Target, the gliding motility lipoprotein GldH from Mucilaginibacter pallidiroseus (possibly a single domain of it): MQGCTDPSMVIDDSREVSNHNWSYINRVKFDVKIDDTSKPYNLYLNLRVGGTYKYSNIFILLKQTSANKKKVATTRYEFKLANADGEWLGSGSGNLYSYQLPLRTKYKFPVAGTYHFEIEQNMRDNPLHDVSDVGLRVEKAQ

Starting binder, a nanobody of 114 residues: DVQLQESGGGLVQAGGSLRLSCAASGSIDSFSMLGWWRQAPGKEREFVARIVDNEFKDLADSVKGRFTISIDSAENTLALQMNRLKPEDTAVYYCFAADDSEYWGQGTQVTVSS

This is the structural model for those sequences.
Amino acid sequence: MQGCTDPSMVIDDSREVSNHNWSYINRVKFDVKIDDTSKPYNLYLNLRVGGTYKYSNIFILLKQTSANKKKVATTRYEFKLANADGEWLGSGSGNLYSYQLPLRTKYKFPVAGTYHFEIEQNMRDNPLHDVSDVGLRVEKAQ
Amino acid sequence: DVQLQESGGGLVQAGGSLRLSCAASGSIDSFSMLGWWRQAPGKEREFVARIVDNEFKDLADSVKGRFTISIDSAENTLALQMNRLKPEDTAVYYCFAADDSEYWGQGTQVTVSS
Repeated sequence: MQGCTDPSMVIDDSREVSNHNWSYINRVKFDVKIDDTSKPYNLYLNLRVGGTYKYSNIFILLKQTSANKKKVATTRYEFKLANADGEWLGSGSGNLYSYQLPLRTKYKFPVAGTYHFEIEQNMRDNPLHDVSDVGLRVEKAQ
Repeated sequence: DVQLQESGGGLVQAGGSLRLSCAASGSIDSFSMLGWWRQAPGKEREFVARIVDNEFKDLADSVKGRFTISIDSAENTLALQMNRLKPEDTAVYYCFAADDSEYWGQGTQVTVSS
């Protein structure tokens, strides 16, 4: 029970990608309640890929819809997953490598409410093979 | 369901130009991704160009500077302007659209003769 009272964490969730093949239409969706707009927040992409993942990078789209649904923001991010020598930069071993990659740092939400987030793969392959899990972490920033 | 229909393919000499169009039965502005893929004989279908959320345009390295992708909202079409065509551009070109589902057109043949 002690770990469940972390006041900085708002959400830290991941969803397994069906058959580890991530299609464009399989947007990973989260609703995030923001009660305190006086504090900044850090947003991270949670990602797990297998060791046969084809690329050294990944492009994703983060789509953010405010509680009143009047404002939708879409941002494209590129993350390096392996160095030039082909070594994975994620933590783990064997068949899976885990990443927690910064999307927004010290971000201030303009209004309180429930925000809708969608995460979409934006690589040129469809489906994108060997992606195990996709998720979102939101925490209050220090 | 959305239906996509390509037009504008044909035979052209190297160095020439073609303009492909893709008509949609639904509103073309409603898709989160619109694009063109192509397939040459004996090869896998490959990416050519796309527009993501009516904002981000991507082109394959092999066509950058030669091809332009655009949306004509008034005509409800996606267009691919292909300039300085090379024999290597010979392929069937497919229109692609995605929102909550993925839609493909039937393809239009582009043949570039030397």

The site on the target combines strand residues Leu61, Thr74, Thr75, Arg76 and Glu120 with loop residues Tyr24, Ile25, Arg27, Asn122, Met123, Arg124 and Asn126. The nanobody meets it with all three CDR loops and part of its framework. Numbering runs sequentially along each chain, without an antibody scheme.

All structures and binding effects here are computed, not measured. Each trial makes substitutions in the parent, the best design up to that point, and is compared with it.

True or false: the V52L, L59R, D100L variant binds less tightly than the parent.

Result: True, it is predicted to bind far less tightly. In the parent, binder Val52 grazes target Leu61 and Asn122, the binder's Leu59 backbone hydrogen-bonds to Arg124, and its Asp100 forms a salt bridge with Arg27. The variant has no reliable pose. Removing an acid and adding a base may suit this arginine-rich site poorly.

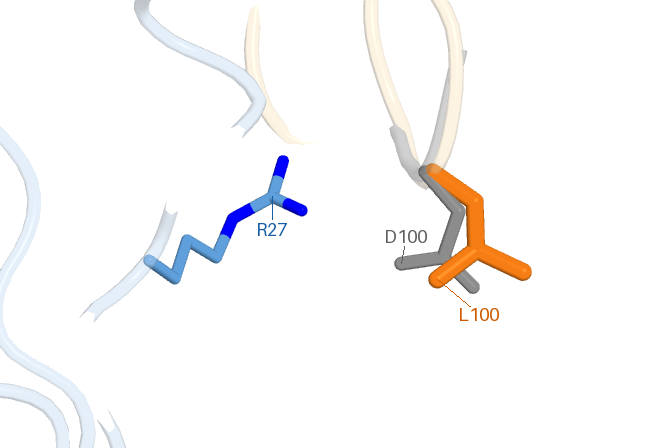
D100L overlaid on the parent's pose near Arg27, with the old side chain gray, the new one orange and target residues blue. Dashes in these pictures mark polar contacts in a single prediction; only those that persist from model to model count as bonds in the text.

Imagine the parent with only D53A changed. How would its affinity compare?

Result: Predicted affinity is higher. This CDR2 position trades a salt bridge with target Lys63 for contact with Thr74. Binder Val52 settles against Asn122, while framework Trp37 leaves Tyr24. A small nonpolar side chain may let the loop sit more snugly. D53A is carried forward.

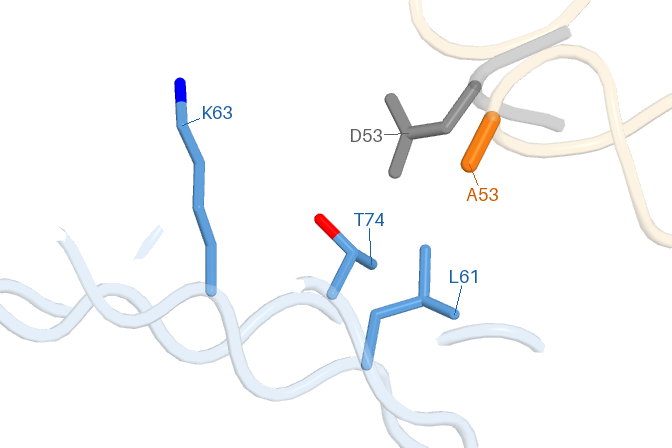
D53A with target Leu61, Lys63 and Thr74.

Is binding lower or higher after R50Y and F56Y?

Result: Lower, as modelled. In CDR2, Tyr50 keeps arginine's hydrogen bonds to target Asn122 and adds one to Arg76, but loses those to Tyr24 and the Met123 backbone. Tyr56 lies against Thr75 as well as Arg76. The lost bonds may outweigh the gains, though neither substitution is isolated.

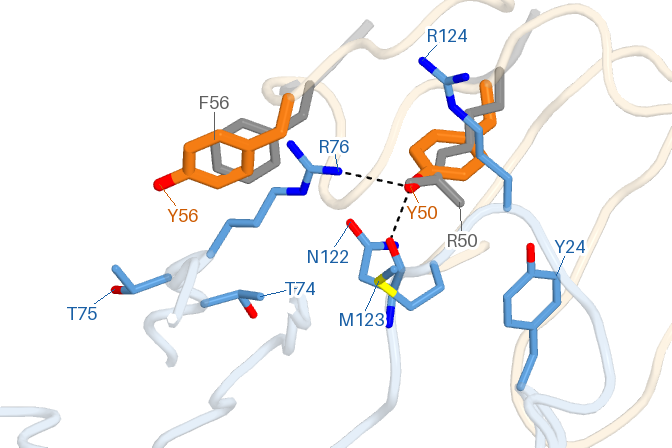
R50Y and F56Y with target Tyr24, Arg76, Asn122 and Met123.

What consequence does R50Q have for binding?

Result: Predicted binding is about unchanged. The nanobody adopts a different pose, however, with Gln50 against target Tyr107 and Lys108, hydrogen-bonding to the latter's backbone. This says little about whether glutamine could replace arginine beside Asn122. The parent stays.

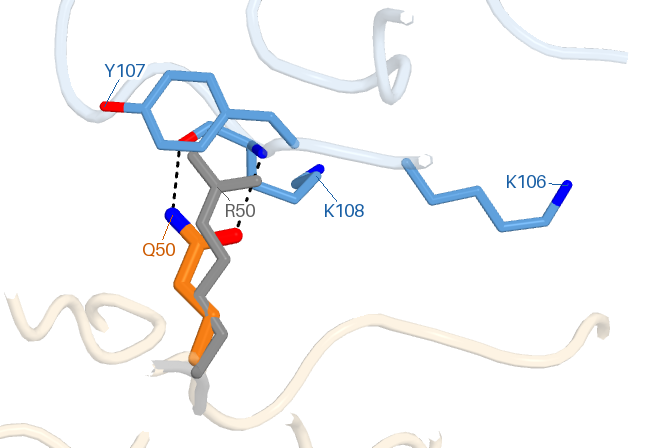
R50Q near target Tyr107 and Lys108, with the parent overlaid on the new pose.

Would L59P and D99E help or hurt the interaction?

Result: Neither, by prediction. In CDR3, Glu99 keeps aspartate's salt bridge and backbone hydrogen bond to target Arg27. Pro59 makes a backbone hydrogen bond to Arg124, which leucine only brushed in this parent. Binder Asp58 switches from Arg76 to Arg124. The exchanges seem to balance, and neither substitution is kept.

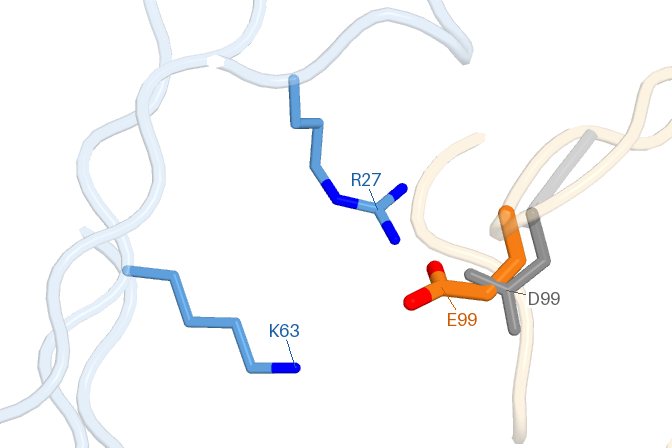
D99E with target Arg27 and Lys63.

True or false: the D58Q variant binds less tightly than the parent.

Result: True, and the predicted loss is large. Asp58 in CDR2 forms a salt bridge with target Arg76, and with neutral glutamine there the model finds no dependable pose. This lone substitution suggests that the negative charge anchors the loop.

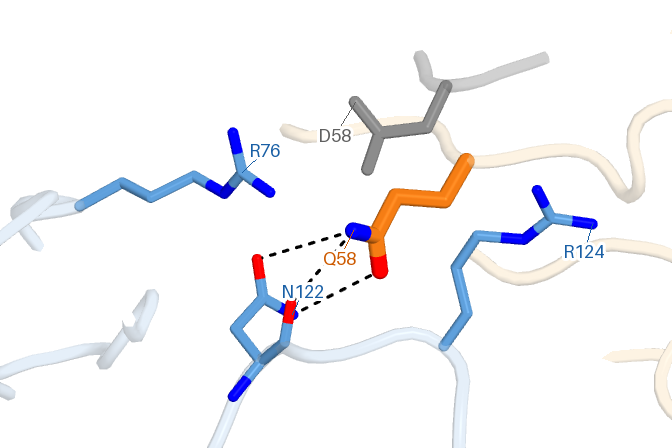
D58Q with target Arg76, Asn122 and Arg124.

Suppose the binder differs from the parent only by F56Y and A98L. How would its affinity compare?

Result: Computed affinity is much higher. Ala98 in CDR3 has no steady contact, whereas leucine reaches target Tyr24, joining binder Met33 and Phe96 around that ring. Tyr56 rests on Arg76 as phenylalanine did. The added hydrophobic contact is a plausible cause, but the pair shares the credit and both are carried forward.

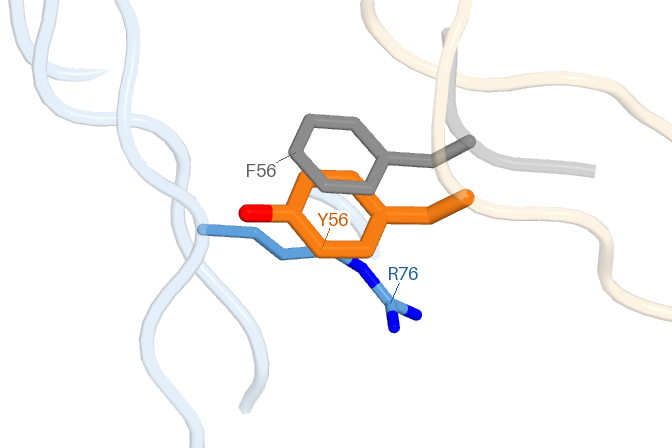
F56Y with target Arg76.

Do M33K, L98H and D100W leave binding lower or higher?

Result: Much lower, in the prediction. Binder Met33 and Leu98 both lie against target Tyr24, while Asp100 only skims Ile25 and Arg27 in this parent. No convincing pose emerges for the variant. Charged and polar replacements probably suit the hydrophobic cluster poorly, and the bulky tryptophan may contribute.

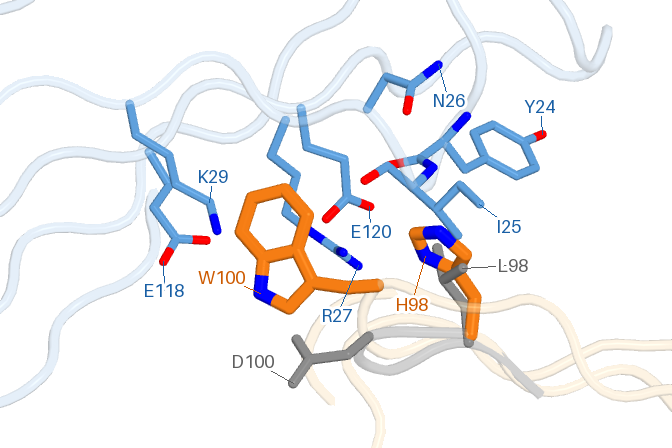
D100W and L98H overlaid on the parent's pose, near target Tyr24, Ile25 and Arg27.

What do S30D, E55Q and K57T do to binding?

Result: Predicted binding becomes stronger. In CDR2, Gln55 hydrogen-bonds to the target's Thr74 backbone, where glutamate had no steady contact. Binder Tyr56 gains a bond to the Arg76 backbone, Arg50 regains one to Asn122, and Asp58 returns from Arg124 to Arg76. Positions 30 and 57 have no lasting contacts before or after, though their more negative charge may help. All three are kept.

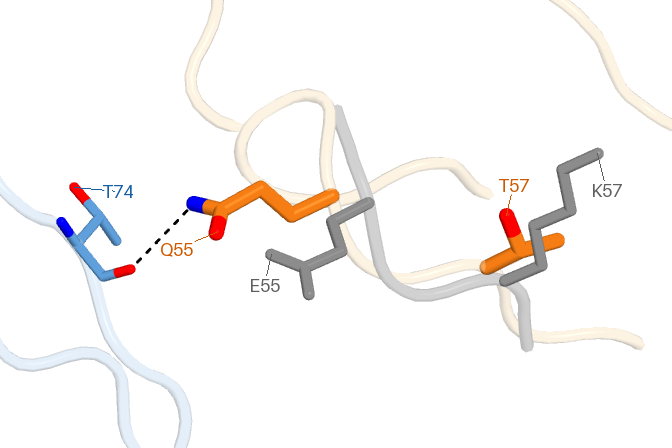
E55Q and K57T with target Thr74.

Would Y56K and L98N help or hurt?

Result: They are predicted to hurt badly. Lys56 loses tyrosine's close contact and backbone bond with target Arg76, and brings a like charge toward it. Asn98 gives up Tyr24 for a hydrogen bond to Glu120, which apparently cannot repay the lost packing.

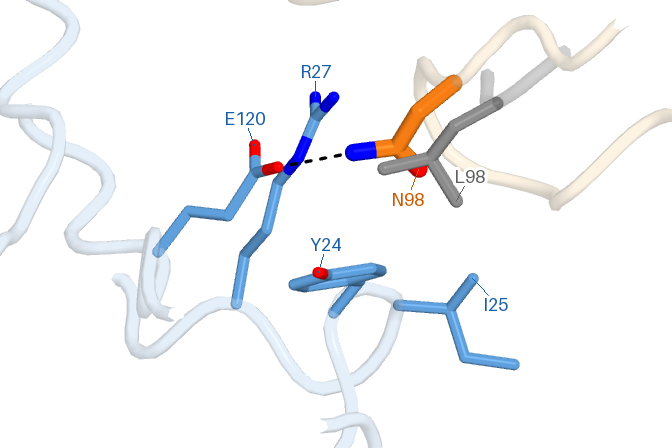
L98N with target Tyr24, Arg27 and Glu120.

True or false: the V52T, A53D variant binds less tightly than the parent.

Result: True, as computed. Thr52 keeps valine's contact with target Leu61 and now hydrogen-bonds to Asn122. Asp53 touches Thr74 without recovering its Lys63 salt bridge. Polar groups may be costly in this close-fitting spot, consistent with the earlier gain from D53A.

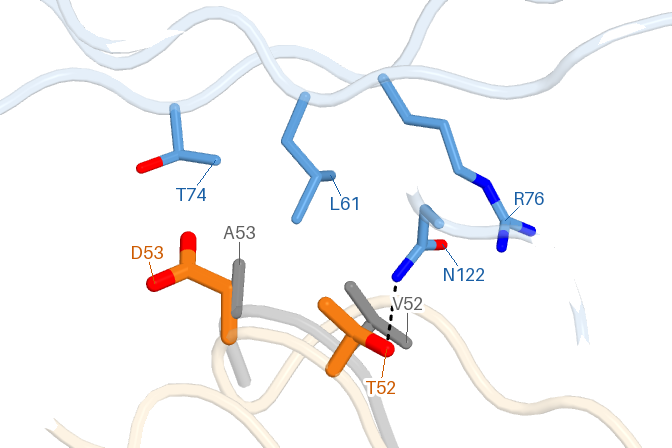
V52T and A53D with target Leu61, Thr74 and Asn122.

Picture the parent with D30S, V52T and T57K. How would its affinity compare?

Result: Predicted affinity is far lower. Thr52 stays against target Asn122 but leaves Leu61, and the hydrogen bonds from binder Gln55 to Thr74 and Arg50 to Asn122 disappear. Positions 30 and 57 still have no steady partner, so any effect of theirs is probably indirect, perhaps through charge.

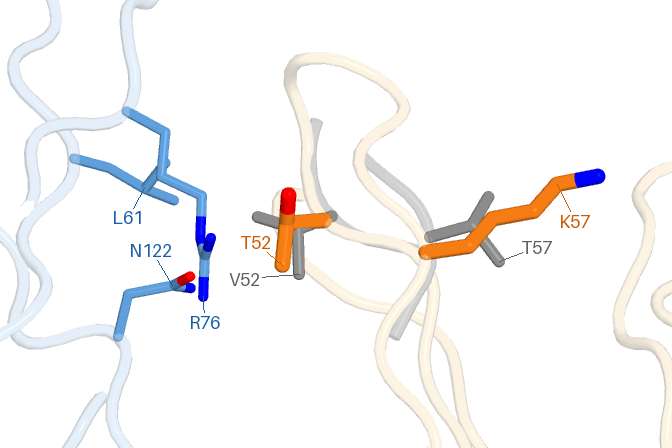
V52T and T57K with target Leu61, Arg76 and Asn122.

Is binding lower or higher with S32L and F96H?

Result: The model puts it lower. In CDR1, Leu32 exchanges serine's hydrogen bond to target Arg27 for contact with Leu61. In CDR3, His96 scarcely reaches Tyr24, where phenylalanine sat closely, and binder Glu102 loses Ile25. Either substitution could be responsible.

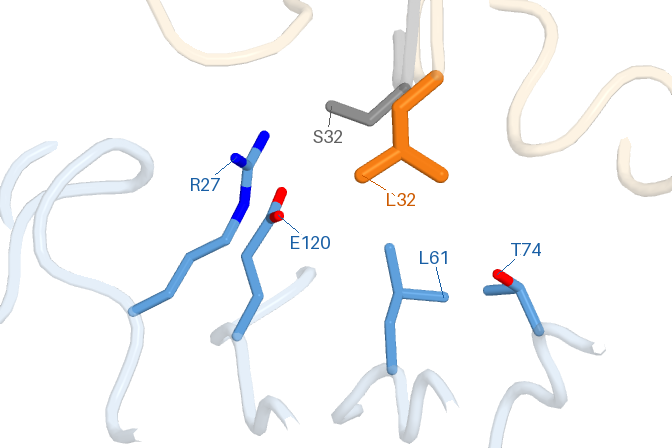
S32L with target Arg27, Leu61 and Glu120.

What consequence do M33Y, V52F and D100Q have?

Result: Binding is predicted to become much weaker. Tyr33 only grazes target Tyr24, and Gln100 cannot keep aspartate's salt bridge with Arg27. Phe52 still touches Leu61 and Asn122, but neighboring Ala53 loses Thr74. The larger rings may crowd the interface.

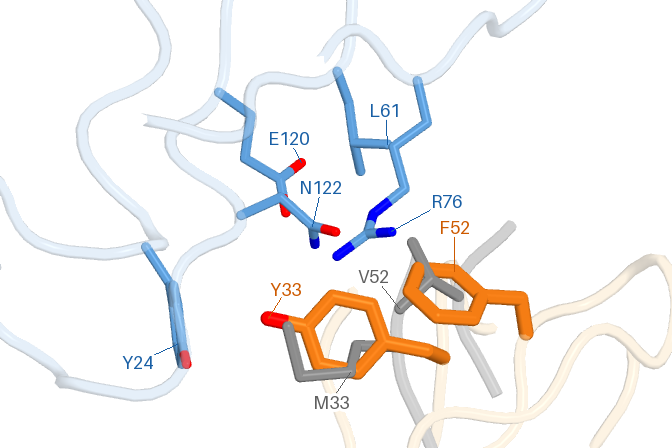
V52F and M33Y with target Tyr24, Leu61 and Asn122.

Would V52I and D58M help or hurt the interaction?

Result: They hurt greatly in the model, which cannot place the variant with confidence. Isoleucine enlarges a side chain already against target Leu61 and Asn122, and methionine removes the charge that pairs with Arg76. Given D58Q, losing that charge could be enough.

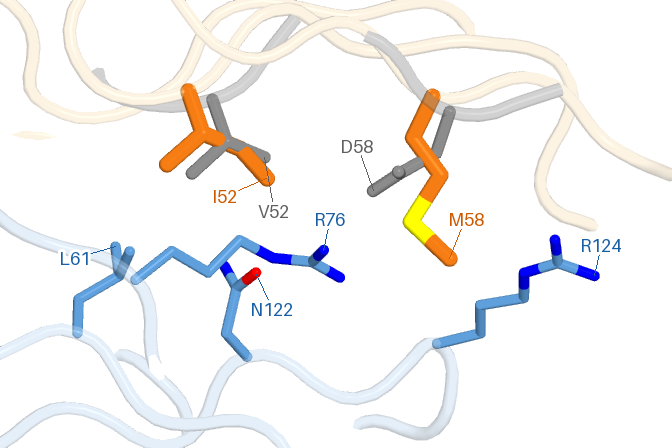
V52I and D58M with target Leu61, Arg76 and Asn122.

True or false: the M33L, D58W, D100W variant binds less tightly than the parent.

Result: True, by a wide predicted margin, with no trustworthy pose. The tryptophans replace the acids paired with target Arg76 and Arg27, and leucine replaces the methionine against Tyr24. The missing salt bridges are the likelier cause, leaving M33L hard to judge.

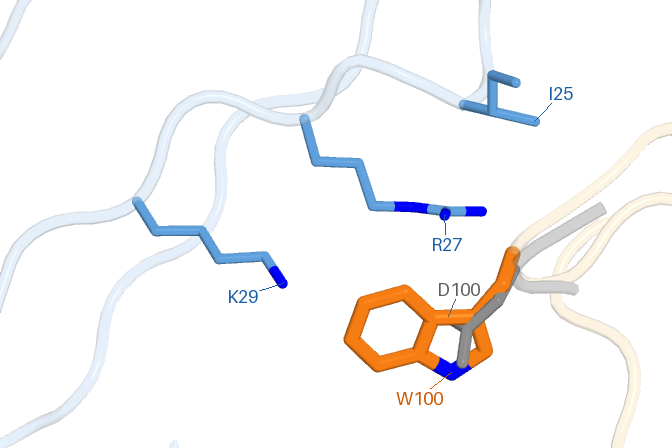
D100W overlaid on the parent's pose, near target Ile25, Arg27 and Lys29.

Imagine Y56N as the only difference from the parent. How would affinity compare?

Result: Modelled affinity is far lower. Asn56 still touches target Arg76 but loses the bond to its backbone, and binder Ser32 and Arg50 lose hydrogen bonds to Arg27 and Asn122. A broad aromatic face against the arginine seems to steady the wider interface.

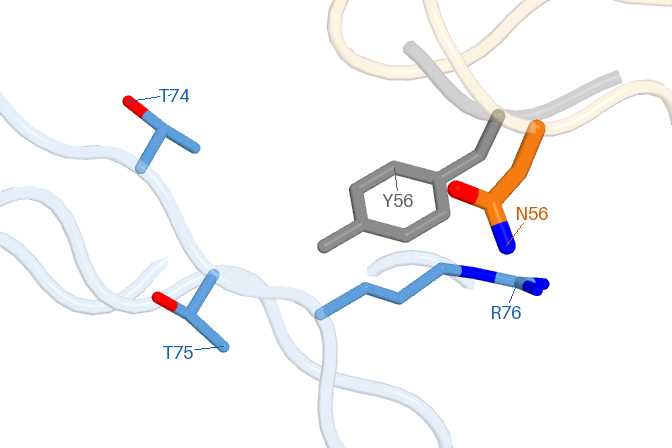
Y56N with target Thr74, Thr75 and Arg76.

The best design carries S30D, D53A, E55Q, F56Y, K57T and A98L. It is predicted to bind far better than the start, with a confidently modelled interface.

Final sequence: DVQLQESGGGLVQAGGSLRLSCAASGSIDDFSMLGWWRQAPGKEREFVARIVANQYTDLADSVKGRFTISIDSAENTLALQMNRLKPEDTAVYYCFALDDSEYWGQGTQVTVSS

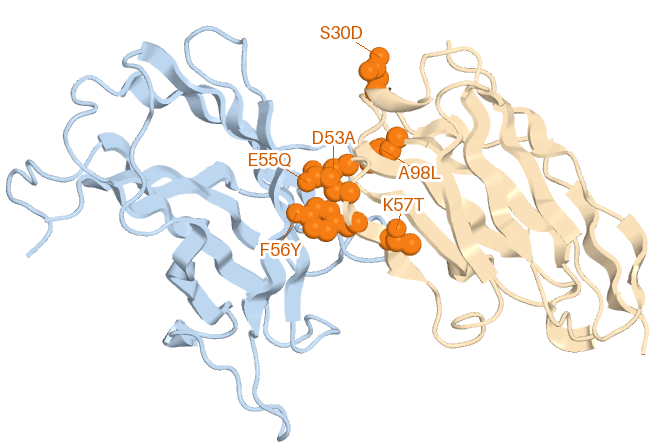
The final complex, with the target pale blue, the binder pale orange and side chains that differ from the start as orange spheres.

For this target, the predictions favor an acid at binder position 58 and an aromatic ring at 56, both facing target Arg76. They favor small nonpolar residues beside them, with Val52 against Leu61 and Asn122 and Ala53 against Thr74. Around target Tyr24 they favor hydrophobic side chains, namely binder Met33, Phe96 and Leu98, although these were only changed in combinations.

Polar contacts complete the modelled interface. Binder Ser32, Asp99 and Asp100 engage target Arg27, binder Gln55 reaches the Thr74 backbone, and binder Arg50 bonds to Asn122 and Met123.

The predictions argue most clearly against neutralizing Asp58 or giving up the ring at 56. With less certainty, they disfavor bulkier or polar residues at 52, polar residues in the cluster around Tyr24, loss of the acid at 100, and extra positive charge near the target's arginines.